# Mutational analysis of a minibinder against molybdenum cofactor guanylyltransferase

The target is molybdenum cofactor guanylyltransferase from Gammaproteobacteria.

Target sequence: MTAVILAGGMGRRMGGKDKGLVELKGRPLVAHVIEAIEPQVSHLLINANRNQPAYARFGHPVLSDELEGFQGPLAGILAAMKKAPTPLLLVVPCDVPRPPADLGARLWRAMADADAEIAVAHDGDRLQPVHALITTALSGDLASYLGSGKRKIDHWYAQHRMAVVNFSDRPEAFVNINTLDERNELEGGGQDR

Starting binder sequence: MEIEVTLRLDDDDRTVEVPGRVVVSPDGADTLVFDPQSDDDEAAEYIKAGIRVWFERERRRRQ

Structure prediction before any mutation:
């Protein structure tokens, strides 16, 4: 199993900041994600379209998107599928610093039990499409989908045998950095710690 | 064990049925499974809506 951490946004949705390098408890977000995911996989890749030297310091291969002008997670997923040395690719975002320690194992079990090509986490409230396990055998199909001008990840998933896996027992594991900051402000009285 | 389900969604003056399966693992975890659909964006949106409805009901059932 190979993991890819998607840090490859162009920064426009994040106000120009590279979210993977934003610090939480004195460490970049990507470092928190690596720590949680690295024990679950045999290989780990980082997808980043800028600050590649900074990401390279974490000791894992850094990939950029191959298709110019494409945005969204599928472009980074395709690049990772082409580089993955294993038949299964575990996809995780860089801005969710506490992924489940059993993410890969539960997605793999669901994929095997359902004979599915894609397993996607659901947190009990909403689908988490960037917490997924995908067979790399779909890389040609994904390239065709992106080449046709389409980019919606949930629409691409629907074209394949998909297992949706219930992670409602892990509600805090899918909380992104922006939501953590809002909660800390509210719990700290709104203005300070 | 697999249990076939049909997710029924009302869309204006028609009912859309999305077939799926629930796989119950030995540890009691439930997985919702969908077979491949055509590359029709409308069918994909119905699957997305059905997933939301099913998990909303599952959350209430487990309370």

All structures here are computational predictions, and each outcome is calculated from the modelled interface rather than measured.

## The binder's helix and pairing strand

F55→D is predicted to be deleterious. In the starting design, F55 on the binder's helix rests against target residues H122, V164 and N166. The variant yields no reliable model of the complex, so its contacts are unknown, but a short, charged side chain is probably a poor substitute for a ring covering this partly nonpolar patch.

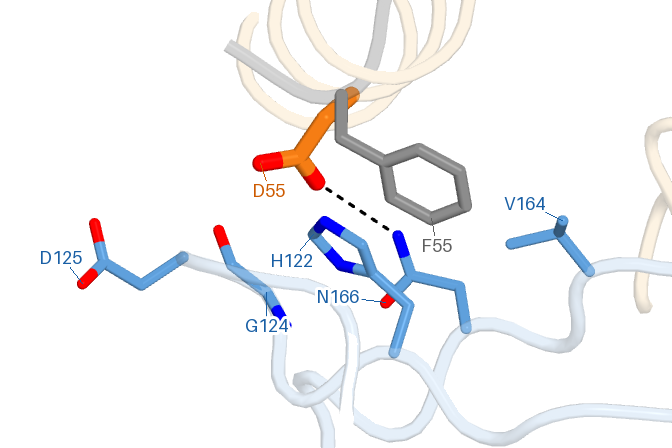
F55→D beside target H122, V164 and N166, with the old side chain in gray, the new one in orange and target residues in blue. These views use one predicted model apiece and draw its polar contacts as dashes; the description keeps to bonds found in a majority of the models.

F34→Y makes the design less likely to bind, by the model. F34 lies on the binder's third strand, where its backbone hydrogen-bonds to target M162 and its ring touches target V164. The tyrosine variant cannot be placed on the target with confidence. The site may lack room or a polar partner for the added hydroxyl, and the starting design remains the current lead.

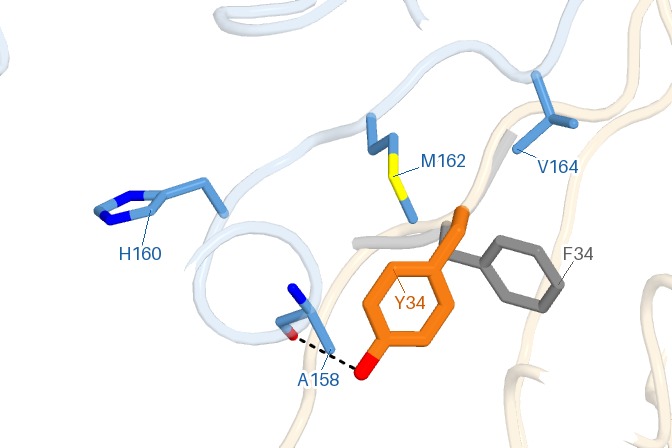
F34→Y with target A158, H160, M162 and V164.

K48→L is expected to give a stronger binder and becomes the current lead. This helix position gives up a salt bridge to target D154, while leucine lies against both D154 and H155. Nonpolar packing on the target helix appears to be worth more here than the charge pair. The binder's loop also adjusts: P36 and D39 gain contacts with target Q159, and Q37 loses its backbone hydrogen bond to target A158.

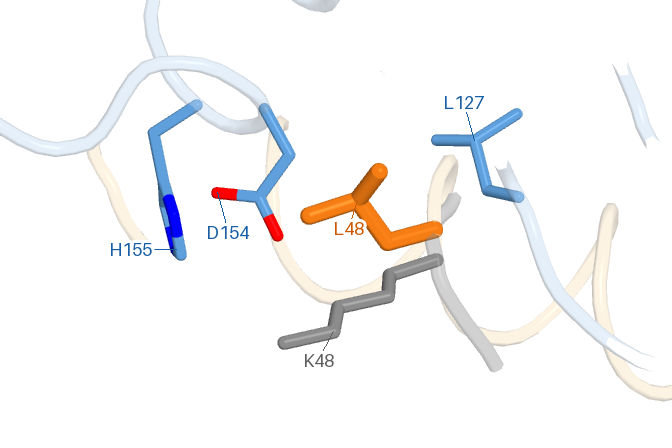
K48→L with target L127, D154 and H155.

At the same position, L48→M is predicted to be neutral, so leucine stays. Methionine keeps the contact with target D154 but not with H155, which instead gains a hydrogen bond to binder D41. A second nonpolar side chain of similar size seems to serve about as well.

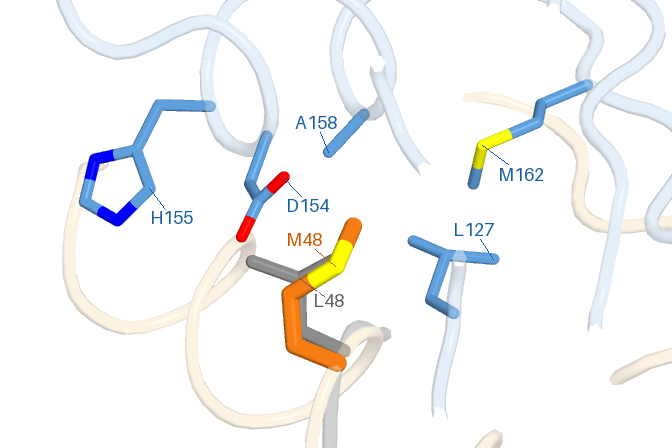
L48→M among target residues including D154, H155 and A158.

L32→M also leaves predicted binding essentially unchanged and is not adopted. Both residues join the binder's third strand to target V164 through a backbone hydrogen bond, which this conservative exchange of side chains preserves.

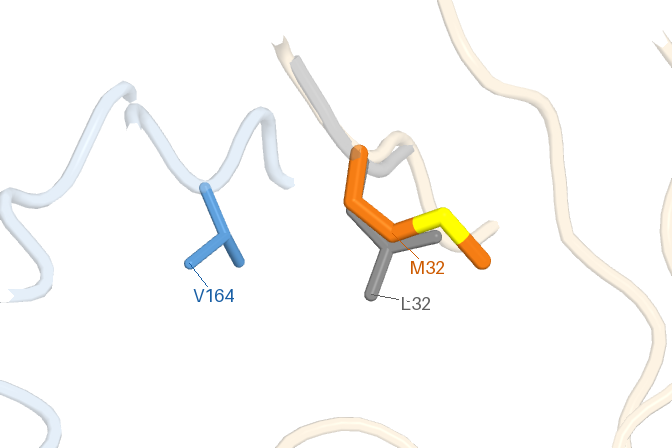
L32→M opposite target V164.

With R59→K, the design is about as likely to bind as the current lead, by the model. Near the end of the binder's helix, arginine forms a salt bridge with target D125 and a hydrogen bond to the backbone of G124. Lysine makes only the salt bridge, suggesting that the extra hydrogen bond adds little. Arginine is retained.

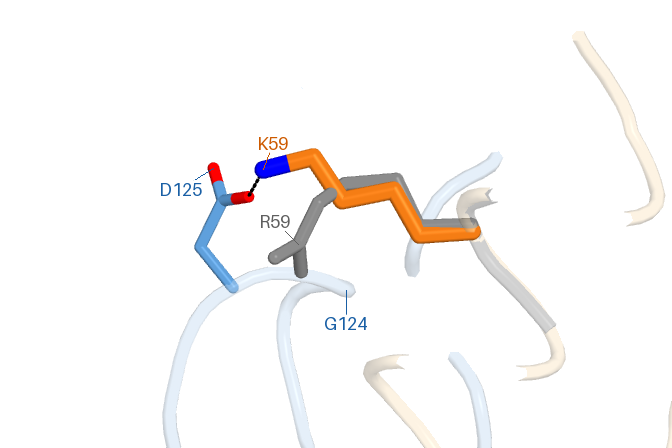
R59→K beside target G124 and D125.

L32→Q is predicted to be strongly deleterious. The backbone hydrogen bond to target V164 survives, and small shifts nearby, such as binder V33 moving from target A163 to R161, do not explain so large an effect. Since leucine and methionine are both tolerated, the position probably needs a nonpolar side chain, perhaps to support the strand within the binder's own fold.

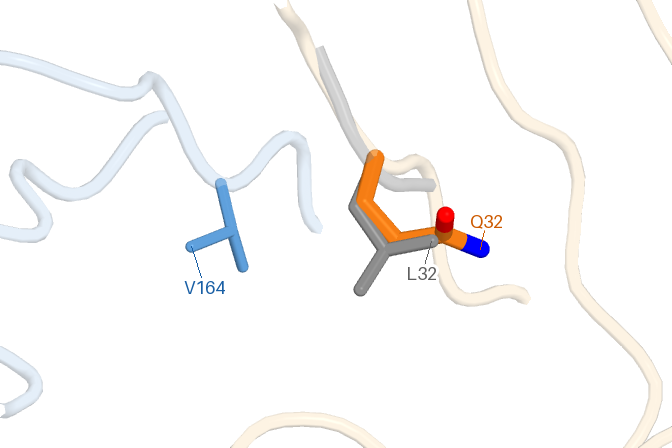
L32→Q opposite target V164.

The F55→V variant is expected to be a weaker binder. Valine still touches target H122 and picks up G124 and D125, but it loses the ring's contacts with V164 and N166. Together with the aspartate result, this suggests that nonpolar character alone is insufficient and that the reach of phenylalanine matters.

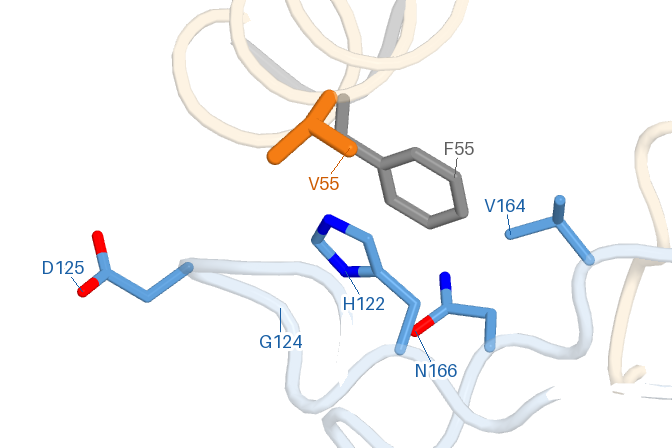
F55→V with target H122, G124, D125, V164 and N166.

L48→N lowers the modelled likelihood of binding. Asparagine stays against target D154 and adds a hydrogen bond to it, but loses contact with H155. As with the original lysine, a polar interaction with D154 fares worse than leucine's packing, consistent with a preference for nonpolar side chains. The current lead still carries K48→L alone.

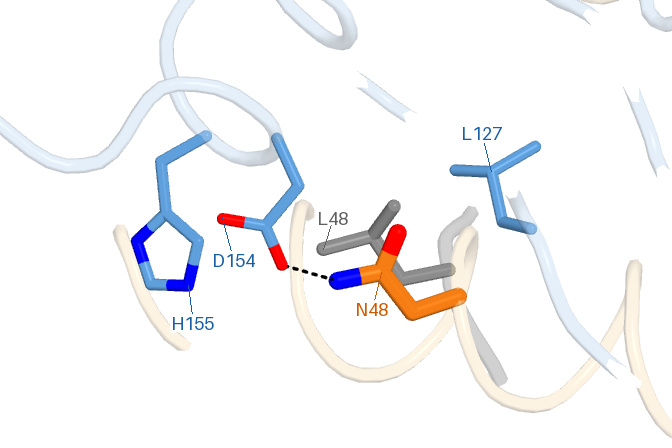
L48→N with target L127, D154 and H155.

F34→L is predicted to be beneficial and joins K48→L in the current lead. The backbone hydrogen bond to target M162 is unchanged. Elsewhere, binder V33 shifts from target A163 to R161, while target H155 gains a hydrogen bond to binder D41 and loses contact with binder L48. These exchanges offer no clear cause. Given the earlier tyrosine result, a smaller nonpolar side chain may let the strand settle more easily.

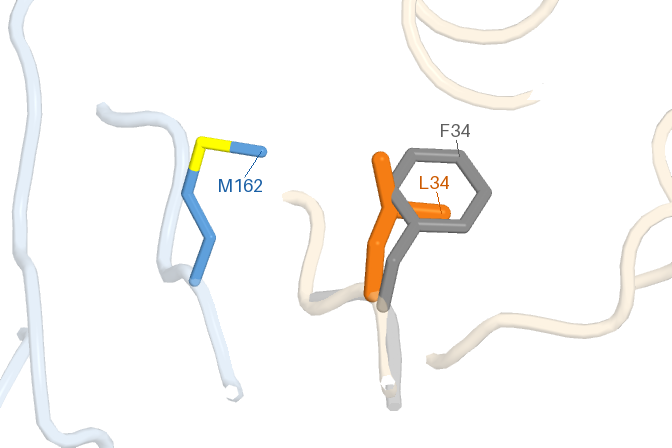
F34→L opposite target M162.

## The binder's loops and the adjoining helix

P36→N is expected to give a much weaker binder. In the loop between the binder's third strand and its helix, proline sits against target Q159 and H160. Asparagine instead contacts target A158 and hydrogen-bonds to its backbone, while binder D41 trades its hydrogen bond to target H155 for a salt bridge with K150. The rigid proline ring may hold the loop in a shape that a new hydrogen bond cannot make up for.

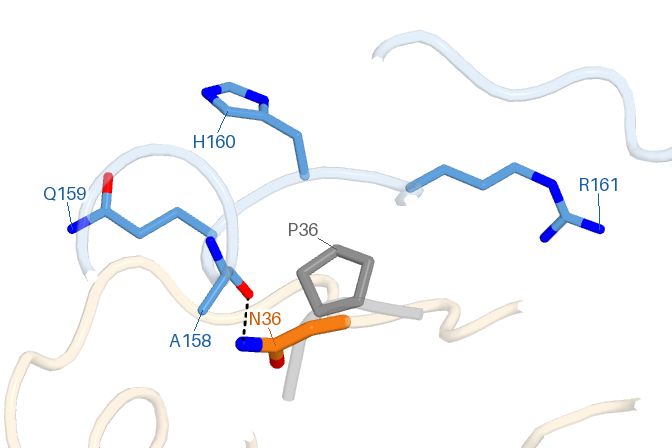
P36→N with target A158, Q159, H160 and R161.

The predicted effect of L48→I is neutral, and leucine is kept. In the current lead, leucine touches only target D154, whereas isoleucine also reaches H155 with no evident gain. Leucine, methionine and isoleucine all perform similarly, so nonpolar character seems to count for more here than exact shape.

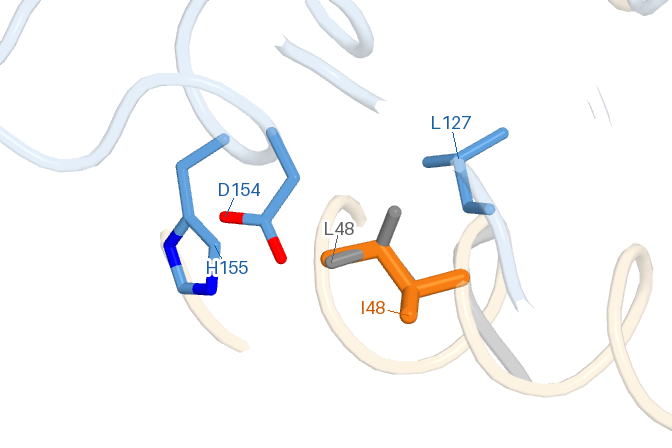
L48→I with target L127, D154 and H155.

D30→T makes binding neither more nor less likely, by the model, and is not carried forward. This binder residue, in the loop before the third strand, forms a backbone hydrogen bond with target N166. Threonine keeps it and adds another hydrogen bond to N166, while binder D41 loses its bond to target H155. The changes may offset each other, or the new bond may be worth little in competition with water.

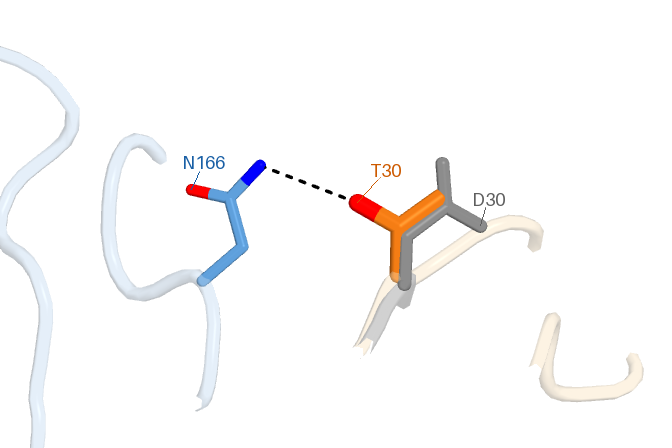
D30→T beside target N166.

D30→Y is predicted to be deleterious. Tyrosine hydrogen-bonds to target N166 as threonine does and also leans against it. However, binder D41 now loses its packing against target H155 as well as its hydrogen bond. Accommodating the bulky ring may shift the binder enough to loosen a distant part of the interface.

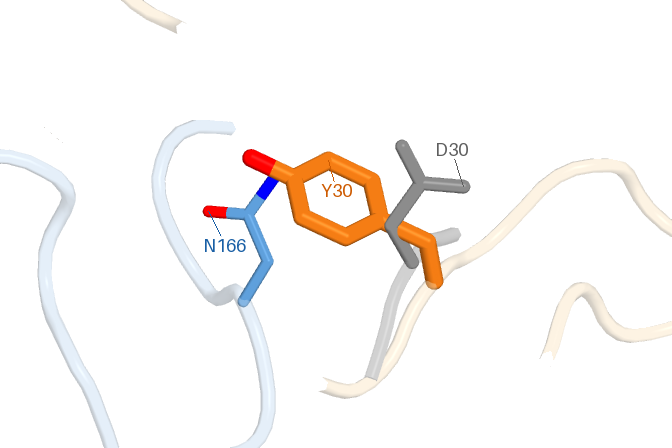
D30→Y beside target N166.

D41→L makes the design far less likely to bind, by the model. Near the start of the binder's helix, aspartate lies against target H155 and hydrogen-bonds to it. Leucine loses both interactions and only grazes target K150 and Q159, and new contacts from binder L48 to target H155 and A158 do not compensate. A site near a histidine and a lysine plausibly favors a negatively charged hydrogen-bond acceptor.

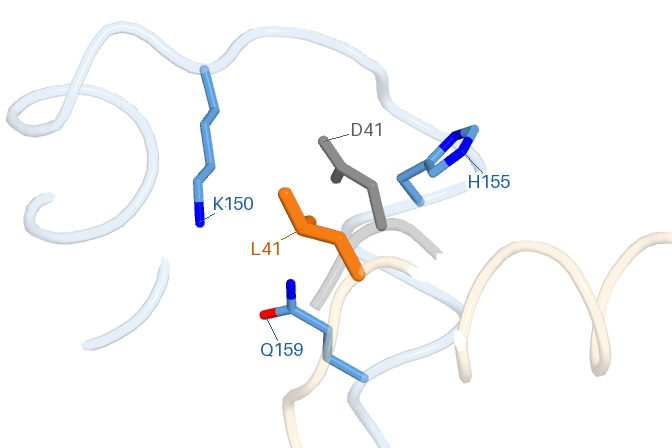
D41→L with target K150, H155 and Q159.

The A29→L variant is expected to be a stronger binder and becomes the current lead. Alanine in this binder loop makes no consistent contact with the target, whereas leucine reaches target N166 and D169. Binder D30 loses its backbone hydrogen bond to N166, and binder D41 gains a salt bridge with target K150. The benefit probably comes from covering more target surface, possibly helped by the new charge pair.

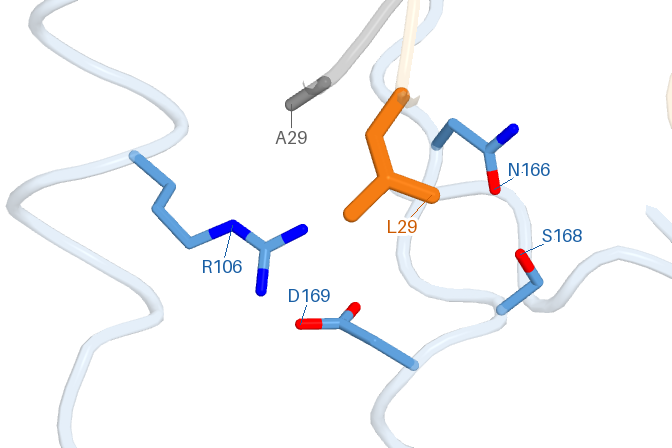
A29→L with target R106, N166, S168 and D169.

## The interface as a whole

The best design carries A29→L + F34→L + K48→L. By the model, it is far more likely to bind than the starting design, and its interface is predicted with confidence.

Final binder sequence: MEIEVTLRLDDDDRTVEVPGRVVVSPDGLDTLVLDPQSDDDEAAEYILAGIRVWFERERRRRQ

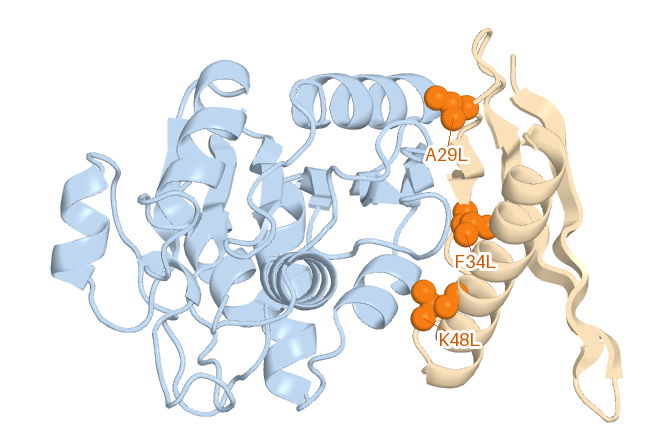
The final complex, with the target in pale blue, the binder in pale orange and the side chains changed by A29→L + F34→L + K48→L as orange spheres.

The predictions favor a binder strand whose backbone pairs with target V164 and M162 through positions 32 and 34. Side chains still matter on this strand: leucine or methionine suits position 32, and leucine is preferred to an aromatic ring at 34. In the flanking binder loops, the models favor leucine at 29, reaching target N166 and D169, and proline at 36, against target Q159 and H160.

Along the binder's helix, the preferred chemistry changes from site to site. Position 41 favors aspartate facing target H155 and K150, and position 48 a medium-sized nonpolar residue against target D154. Position 55 favors phenylalanine spanning target H122, V164 and N166, while either arginine or lysine at 59 can pair with target D125.

The predictions argue against polar side chains at binder positions 32 and 48, small ones at 55, tyrosine at 30 or 34, asparagine at 36 and leucine at 41. An added hydrogen bond is not in itself a sign of progress, since those introduced at positions 30, 36 and 48 bring no predicted gain in binding.